# Designing a Minibinder against Flavodoxin

How can a small helical protein grip a site made largely of loops? The target here was flavodoxin from Bacillota, a flavin-carrying electron-transfer protein. The site mixes glycines, which offer only backbone, with small polar side chains and bulky aromatic rings. A binder must bury these rings while replacing the hydrogen bonds that the loops would otherwise make with water.

Target sequence: MSKNSLIVYYSHSGNTRKLAKLIAEETGGTLCELVPEKFYPDDYNTVVEQAKKEIQAGFKPELKTKVKDISAYDTVFIGTPNWWSTIAPPVATFLESYDLSEKNVVPFCTHGGGGSGHIEAIVKKSCPDSAVLSVLSVYDDTARDSLVESWLKKTGVK

Starting binder, 65 residues: QDLTKNFDPKSKREAIAEARRLLIENGMSSEEAEERLREYLSRFDDPSIEHIKQILQEVYDEWQQ

Modelled complex:
């Protein structure tokens, strides 16, 4: 069954990208990596502090990534690392830039031990006219096909 | 005090468990150690073992203040 799913995500470490790829395998959805115009630094301590400042300022970086026709998708997965208990700024740019009204919005995140933070609540606030489903939260790189499949069934996407 | 001496976990998950144990062993309550580590680990999604080692020491040093 084609559910015309778009899988939008940002990944710095690769953990979120791995999870996005598993979701694409289970759904047949189209992968869409958010690529900021200005890349984040590789150095952990540097990027942690930059992320803090950007999030505190509400900064929304410009993206190289463009989605041509968001109306083609009835389900949009939103993938983010947990940065300071919230979505990464490139994801905030996406959520501001596209109208997700009347769609299922399905958040997922990866984290280093802090869990999902406020990510589900923030996505709900950003998408008030969408059906925002329960977040999948995965520690580090531990995502597996069975975890994704179970979550998709629980949320009703599959 | 340097809590990171002989800090040699084999994985990130073991590093977090060891950090929690060392904080408790050095006087923090279990609840406070868990809360403070979770707060620091919520800053980013991919700390390495070395970053977790640094977090352990930062949590302890701040608690001593």
């Amino acid at each position: 069954m084609s559910k015309n799913s778009l899988i939008v995500y940002y990944s710095h470490s690769g953990n979120t990208r791995k999870l996005a790829k598993l979701i694409a395998e289970e759904t047949g959805g189209t992968l869409c990596e958010l690529v900021p115009e200005k890349f984040y630094p590789d150095d952990y301590n540097t990027v942690v502090e930059q992320a803090k400042k950007e999030i505190q300022a509400g900064f929304k970086p410009e993206l190289k990534t463009k989605v041509k026709d968001i109306s083609a998708y009835d389900t949009v997965f939103i993938g983010t690392p947990n940065w300071w208990s919230t979505i990464a700024p490139p994801v905030a740019t996406f959520l501001e830039s596209y109208d997700l009204s009347e769609k299922n919005v399905v958040p997922f995140c990866t984290h280093g031990g802090g869990g999902s933070g406020h990510i589900e609540a923030i996505v709900k606030k950003s998408c008030p006219d969408s059906a925002v489903l329960s977040v999948l939260s995965v520690y580090d790189d531990t995502a597996r096909d069975s975890l994704v499949e179970s979550w998709l069934k629980k949320t009703g996407v599959k | 005090q340097d809590l990171t001496k002989n800090f040699d976990p084999k994985s990130k998950r073991e590093a977090i468990a060891e950090a929690r144990r060392l904080l408790i062993e050095n006087g923090m309550s279990s609840e406070e150690a868990e809360e403070r580590l979770r707060e620091y680990l919520s800053r980013f999604d991919d700390p390495s073992i070395e970053h977790i080692k640094q977090i352990l020491q930062e949590v302890y040093d701040e608690w001593q203040q």

All structures and binding effects described here were computed, not measured in a laboratory.

In the starting model, the binder's first helix lay against target Tyr139 and Asp140, and its second met target Trp84, Ser85, Gly113 and Gly114. The following loop placed binder Asp45 among target Ser13, Thr110 and His111, and the third helix touched target Tyr44. A script chose edits to the binder, and each candidate was compared with the baseline, the best design up to that point.

## 1. H51N + E62D

Predicted affinity for the target improved after H51N + E62D. In helix 3, binder Asn51 rested against target Tyr44 as histidine had, while position 62 made no lasting contact before or after. Elsewhere, binder Arg43 gained contact with target Val48, and binder Phe44 with target His12. The smaller residue at 51 may have let the binder settle closer, but neither edit was tested alone. Both entered the baseline.

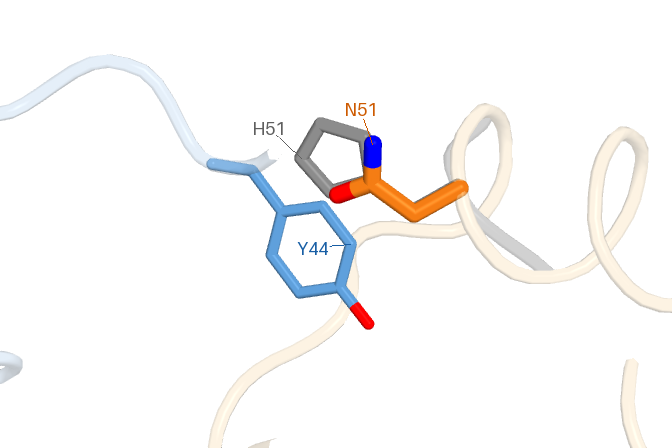
H51N beside target Tyr44, with the old side chain gray, the new one orange and target residues blue. Throughout, dashed lines are the polar contacts of just the one model drawn; the description keeps to bonds found in a majority of the models.

## 2. P47Y + N51R

P47Y + N51R was evaluated for its effect on binding, and the prediction was strongly unfavorable. Binder Pro47, in the loop, had lain against target Tyr44 and Gly112, with binder Asn51 also on Tyr44. The candidate had no reliable bound structure. Two larger side chains may have crowded the same ring, and losing proline may have loosened the loop.

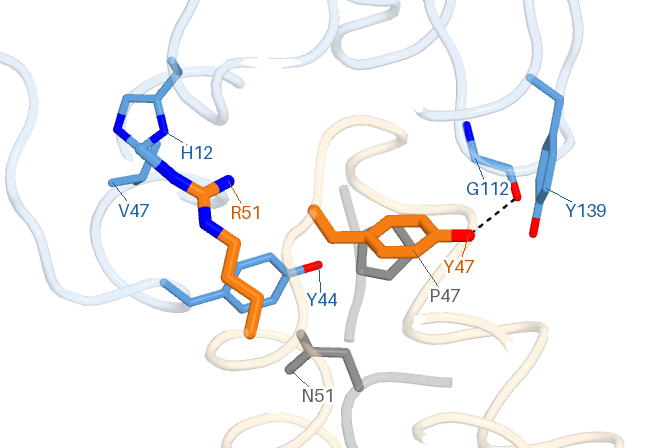
P47Y + N51R near target Tyr44, Val47 and Gly112.

## 3. R13N + I16M

When R13N + I16M was introduced into the baseline, modelled binding was greatly weakened. Binder Arg13 and Ile16 had both pressed on target Tyr139 from helix 1, and neither replacement kept a steady contact. Binder Ser42 and Asp45 also lost hydrogen bonds to target Gly114 and Ser13, respectively. Short, polar asparagine and flexible methionine probably covered the ring poorly, unsettling the wider interface.

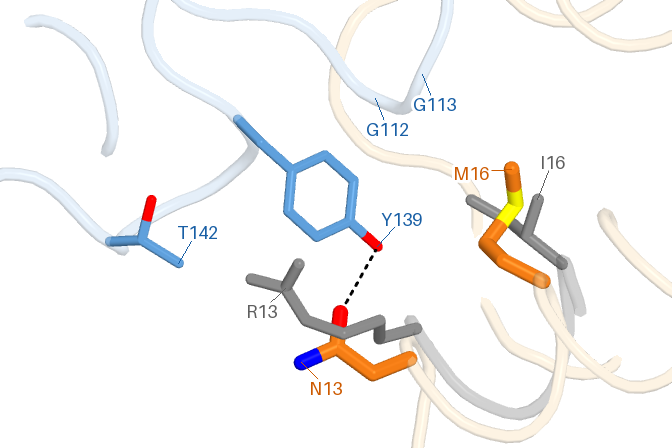
R13N + I16M near target Gly113, Tyr139 and Thr142.

## 4. R38Q + P47G

Carrying R38Q + P47G, the binder formed a predicted interaction far weaker than the baseline's. Binder Arg38 in helix 2 had covered target Gly114, and the candidate could not be placed with confidence. Glycine removed both proline's rigidity and the ring that met target Tyr44 and Gly112, a plausible cost, though glutamine's shorter reach could also have mattered.

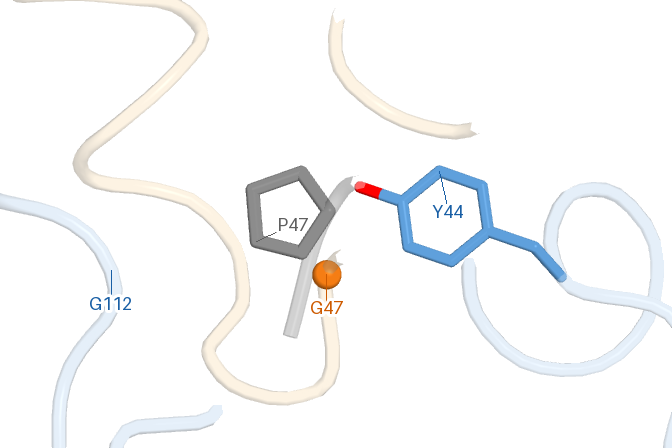
P47G with target Tyr44 and Gly112.

## 5. I16Q + D45T

Computed affinity fell sharply after I16Q + D45T, leaving no dependable binding geometry. Binder Asp45 had hydrogen-bonded to target Ser13 and Thr110 and nestled against Pro81 and His111. Threonine lacks the carboxylate that suits those hydroxyls, while glutamine put a polar group where binder Ile16 had met target Tyr139. Either or both could have contributed.

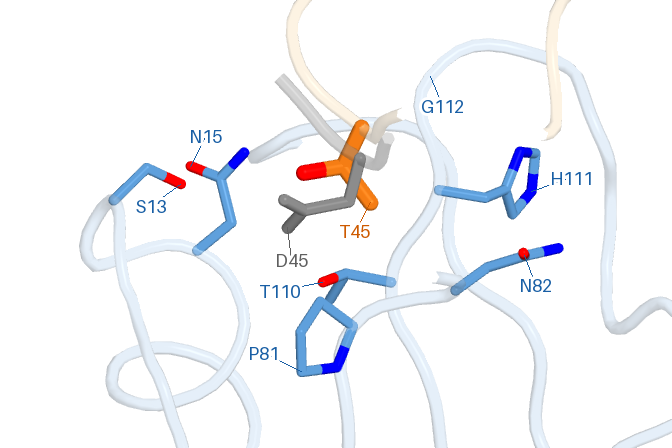
D45T among target Ser13, Pro81, Thr110 and His111.

## 6. R43Q + N51F

The computed verdict on R43Q + N51F was strongly unfavorable. At the end of helix 2, binder Arg43 had lain against target Val48 and Trp84 and bonded to Trp84 through its backbone. No convincing complex emerged. Glutamine may have been too short to cover the tryptophan, or phenylalanine too bulky beside target Tyr44.

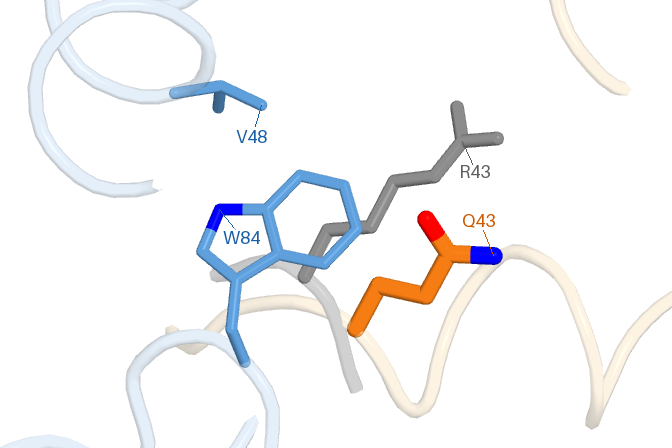
R43Q with target Val48 and Trp84.

## 7. R43E + D46M

With R43E + D46M introduced, predicted binding was much weakened, and the binder had no well-defined position. In the loop, binder Asp46 had touched target Ser13 and sat near the like charge of target Asp140. Methionine removed that charge, but any relief was apparently outweighed. Glutamate at 43 both shortened the side chain and reversed its charge, probably a poor match for target Trp84.

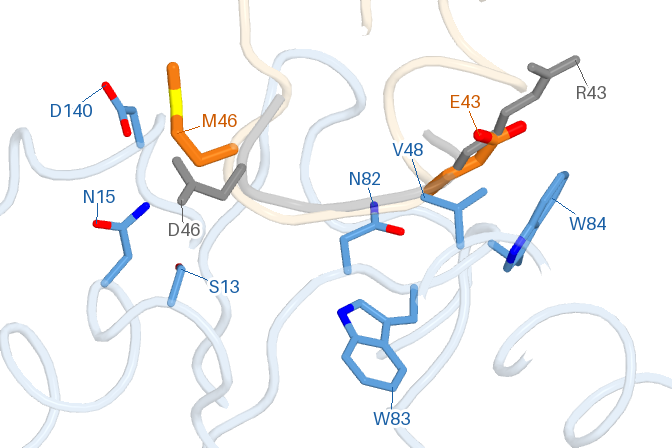
R43E + D46M near target Ser13, Val48, Trp84 and Asp140.

## 8. R13F + S42A

Carrying R13F + S42A, the binder was predicted to interact more strongly than the baseline. Binder Phe13 took over the contact with target Tyr139, where a hydrophobic ring is a natural partner. In helix 2, binder Ala42 gave up serine's hydrogen bond to the backbone of target Gly114 but kept the backbone bonds to target Trp84 and Ser85. The hydroxyl thus seemed dispensable, although the gain could not be assigned to either edit. Both were carried forward.

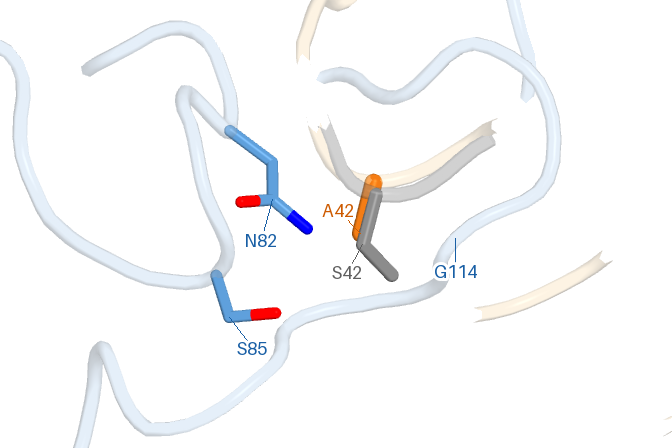
S42A with target Asn82, Ser85 and Gly114.

## 9. K12R + A42S

Predicted affinity was greatly reduced after K12R + A42S. In helix 1, binder Arg12 preserved lysine's salt bridge to target Asp140, but the binder shifted. Its Ser42 lost the backbone bonds to target Trp84 and Ser85 and only grazed Asn82 and Gly114, while binder Asp45 lost its bond to target Ser13. Serine had fitted here in earlier baselines, so it was not an obvious culprit by itself.

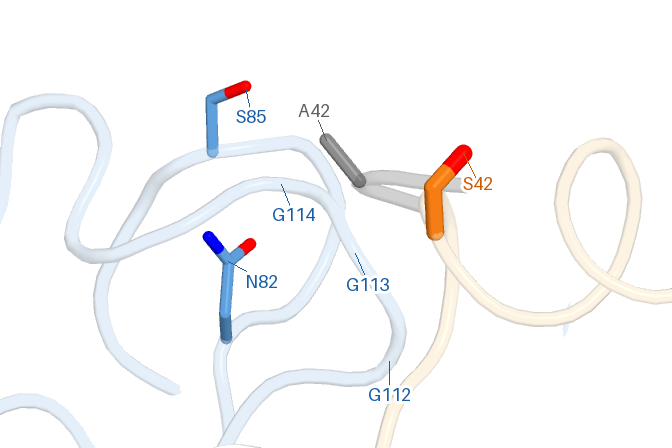
A42S with target Asn82, Ser85 and Gly114.

## 10. D46N

D46N was evaluated alone, and the predicted effect was unfavorable. Binder Asn46 still touched target Ser13 and no longer placed a negative charge near target Asp140. However, neighboring binder Asp45 lost its hydrogen bonds to target Thr110 and Gly112 while gaining one to Trp83, and binder Arg43 left target Val48. This rearrangement apparently cost more than removing the repulsion saved.

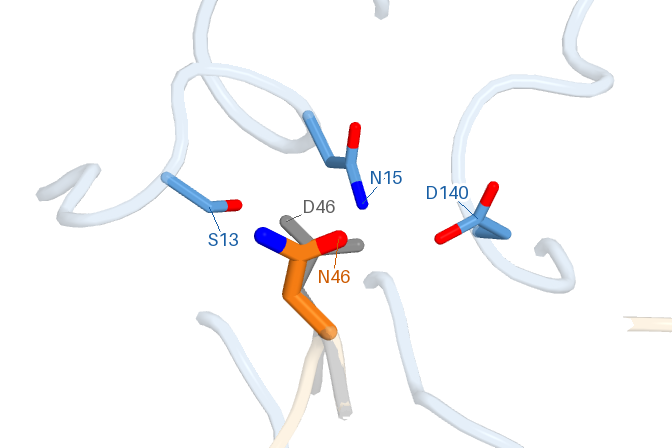
D46N with target Ser13, Asn15 and Asp140.

## 11. F44G

When F44G was introduced, modelled binding improved. In the loop, binder Phe44 had packed against target His12, Tyr44, Val47, Val48 and Trp83, whereas glycine merely brushed that region. The lost contacts do not explain a gain. Perhaps the ring had been crowded, or glycine let the backbone turn more comfortably. F44G joined the baseline.

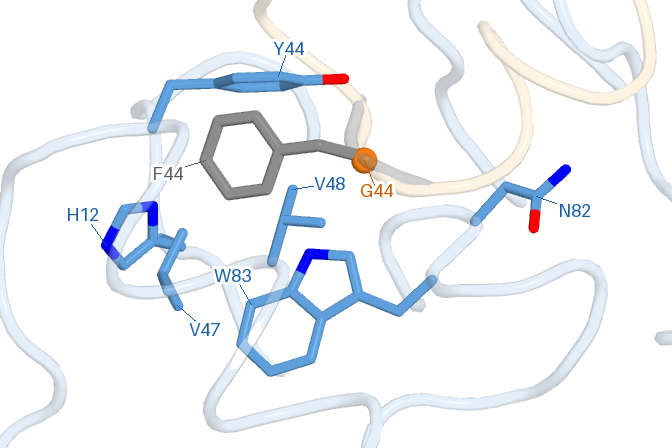
F44G with target His12, Tyr44, Val47, Val48 and Trp83.

## 12. R38Q + D45N

Carrying R38Q + D45N, the binder was expected to bind far more weakly than the baseline, and no reliable complex was found. Asparagine kept the size of binder Asp45 but not its charge, which may have weakened bonding to target Ser13 and Thr110. However, R38Q, beside target Gly114, had also appeared in candidate 4, so the loss could not be pinned on charge.

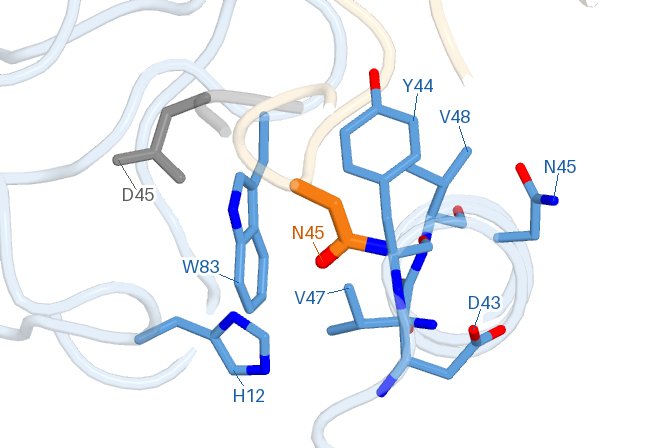
D45N, laid onto the baseline's pose, near target Tyr44, Val48 and Trp83.

## 13. R38M + D45M

Computed affinity dropped steeply after R38M + D45M, and the binding geometry was again uncertain. Methionine at binder position 45 is longer than aspartate and a poor partner for the hydroxyls of target Ser13 and Thr110. That mismatch is a plausible cause, though the change beside target Gly114 may have added to it.

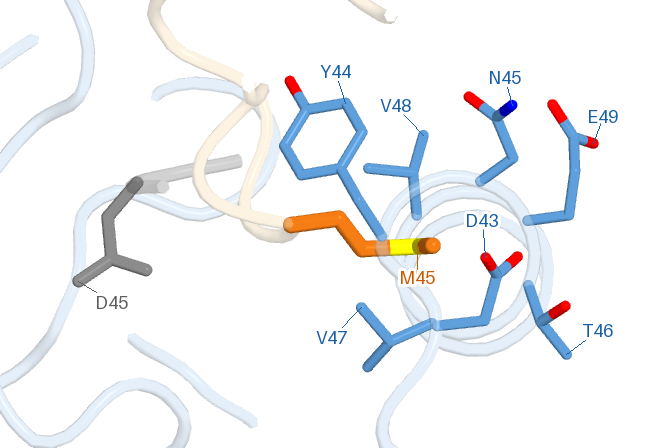
D45M, laid onto the baseline's pose, near target Tyr44, Asn45 and Val48.

## 14. R43I

R43I was evaluated, and the prediction was strongly unfavorable, with no credible placement of the binder. This single edit isolated what candidates 6 and 7 had only suggested. Hydrophobicity alone did not replace binder Arg43, whose long chain and flat, positive tip probably suit target Val48 and Trp84 better than short, branched isoleucine.

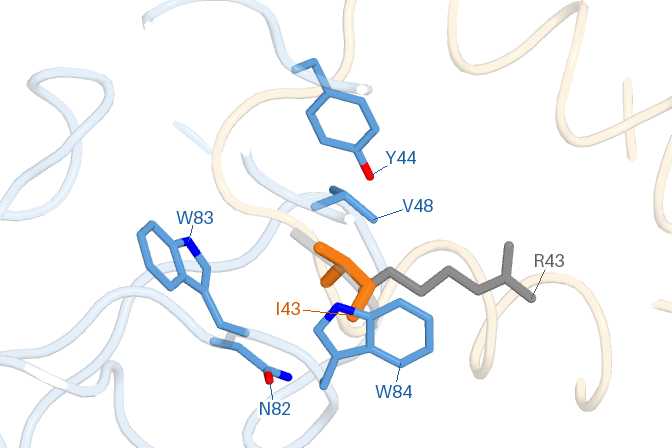
R43I, laid onto the baseline's pose, with target Val48, Trp83 and Trp84.

## 15. A42G

With A42G introduced, predicted binding was left essentially unchanged. Binder Gly42 kept the backbone hydrogen bonds to target Trp84 and Ser85, suggesting that this position worked mainly through its main chain. The baseline retained alanine.

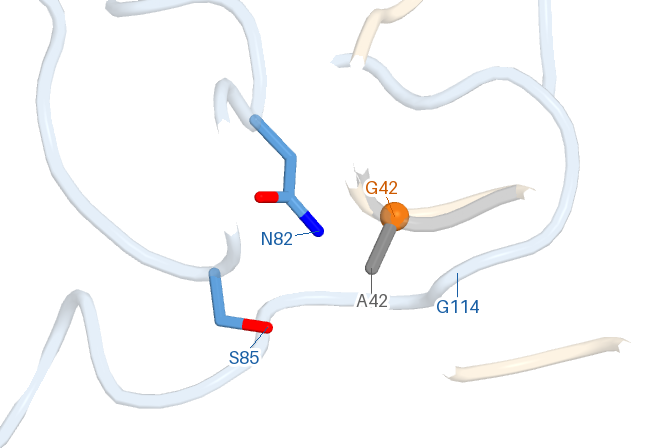
A42G with target Asn82, Ser85 and Gly114.

## 16. F13I + D45T

Carrying F13I + D45T, the binder formed a weaker predicted interaction than the baseline. Binder Ile13 still met target Tyr139. Binder Thr45 lay against target Pro81, Asn82 and His111 but lacked aspartate's bonds to Ser13, Thr110 and Gly112. Binder Asp46 gained bonds to target Ser13 and Asn15, perhaps compensating in part. Threonine could therefore fit, unlike in candidate 5, though the lost bonds were a likely cost.

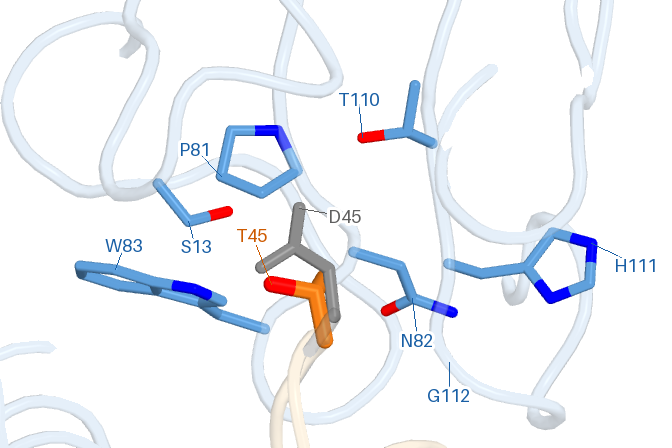
D45T among target Ser13, Pro81, Thr110, His111 and Gly112.

## 17. F13L + R38Y

Predicted affinity was about the same after F13L + R38Y. Binder Leu13 maintained contact with target Tyr139, suggesting that a ring was not required there. Binder Tyr38 lay across target Gly114 and Gly115 and hydrogen-bonded to the Gly114 backbone. The added contacts brought no net gain, and neither edit was kept.

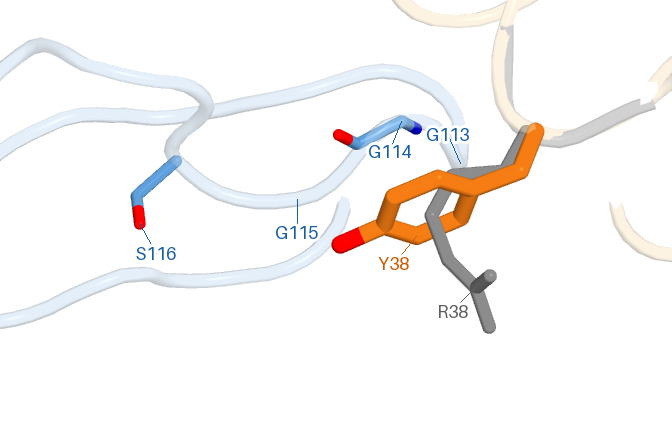
R38Y with target Gly113, Gly114, Gly115 and Ser116.

## What this target wants from a binder

The best design was candidate 11, which combined H51N + E62D + R13F + S42A + F44G and was predicted to bind far better than the starting design. Its confidently modelled interface also included a hydrogen bond from binder Gln54 to target Asn45.

Final binder: QDLTKNFDPKSKFEAIAEARRLLIENGMSSEEAEERLREYLARGDDPSIENIKQILQEVYDDWQQ

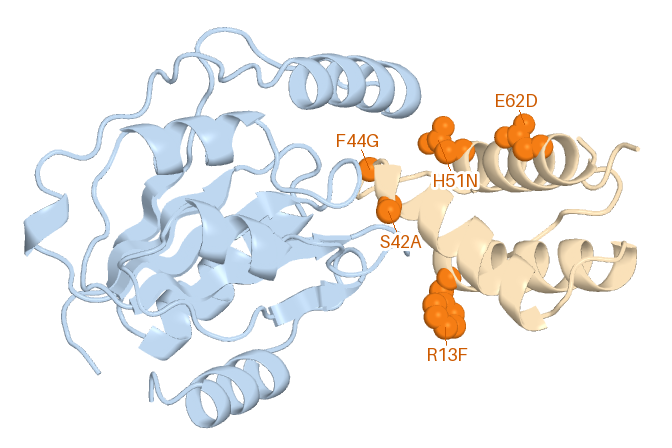
The final complex, with the target pale blue, the binder pale orange and side chains that differ from the start as orange spheres.

The predictions favor an interface centered on the end of the binder's second helix and the following loop. They favor a small residue at 42, with its backbone bonded to target Trp84 and Ser85, arginine at 43 against target Val48 and Trp84, and glycine over phenylalanine at 44. Binder Asp45 appears well suited to target Ser13 and Thr110, although it was never edited alone. Binder Asp46 was preferred to asparagine despite the nearby negative charge.

Around this center, the predictions favor phenylalanine or leucine at binder position 13, with Ile16, against target Tyr139, and Lys12 paired with target Asp140. A long or flat side chain at 38, arginine or tyrosine, can cover the target's glycine loop, while binder Pro47 and a compact Asn51 suit target Tyr44.

They argue against shortening binder Arg43 and, less certainly because those edits came in pairs, against replacing Asp45 or Pro47, adding bulk at 51, or placing asparagine or glutamine against target Tyr139.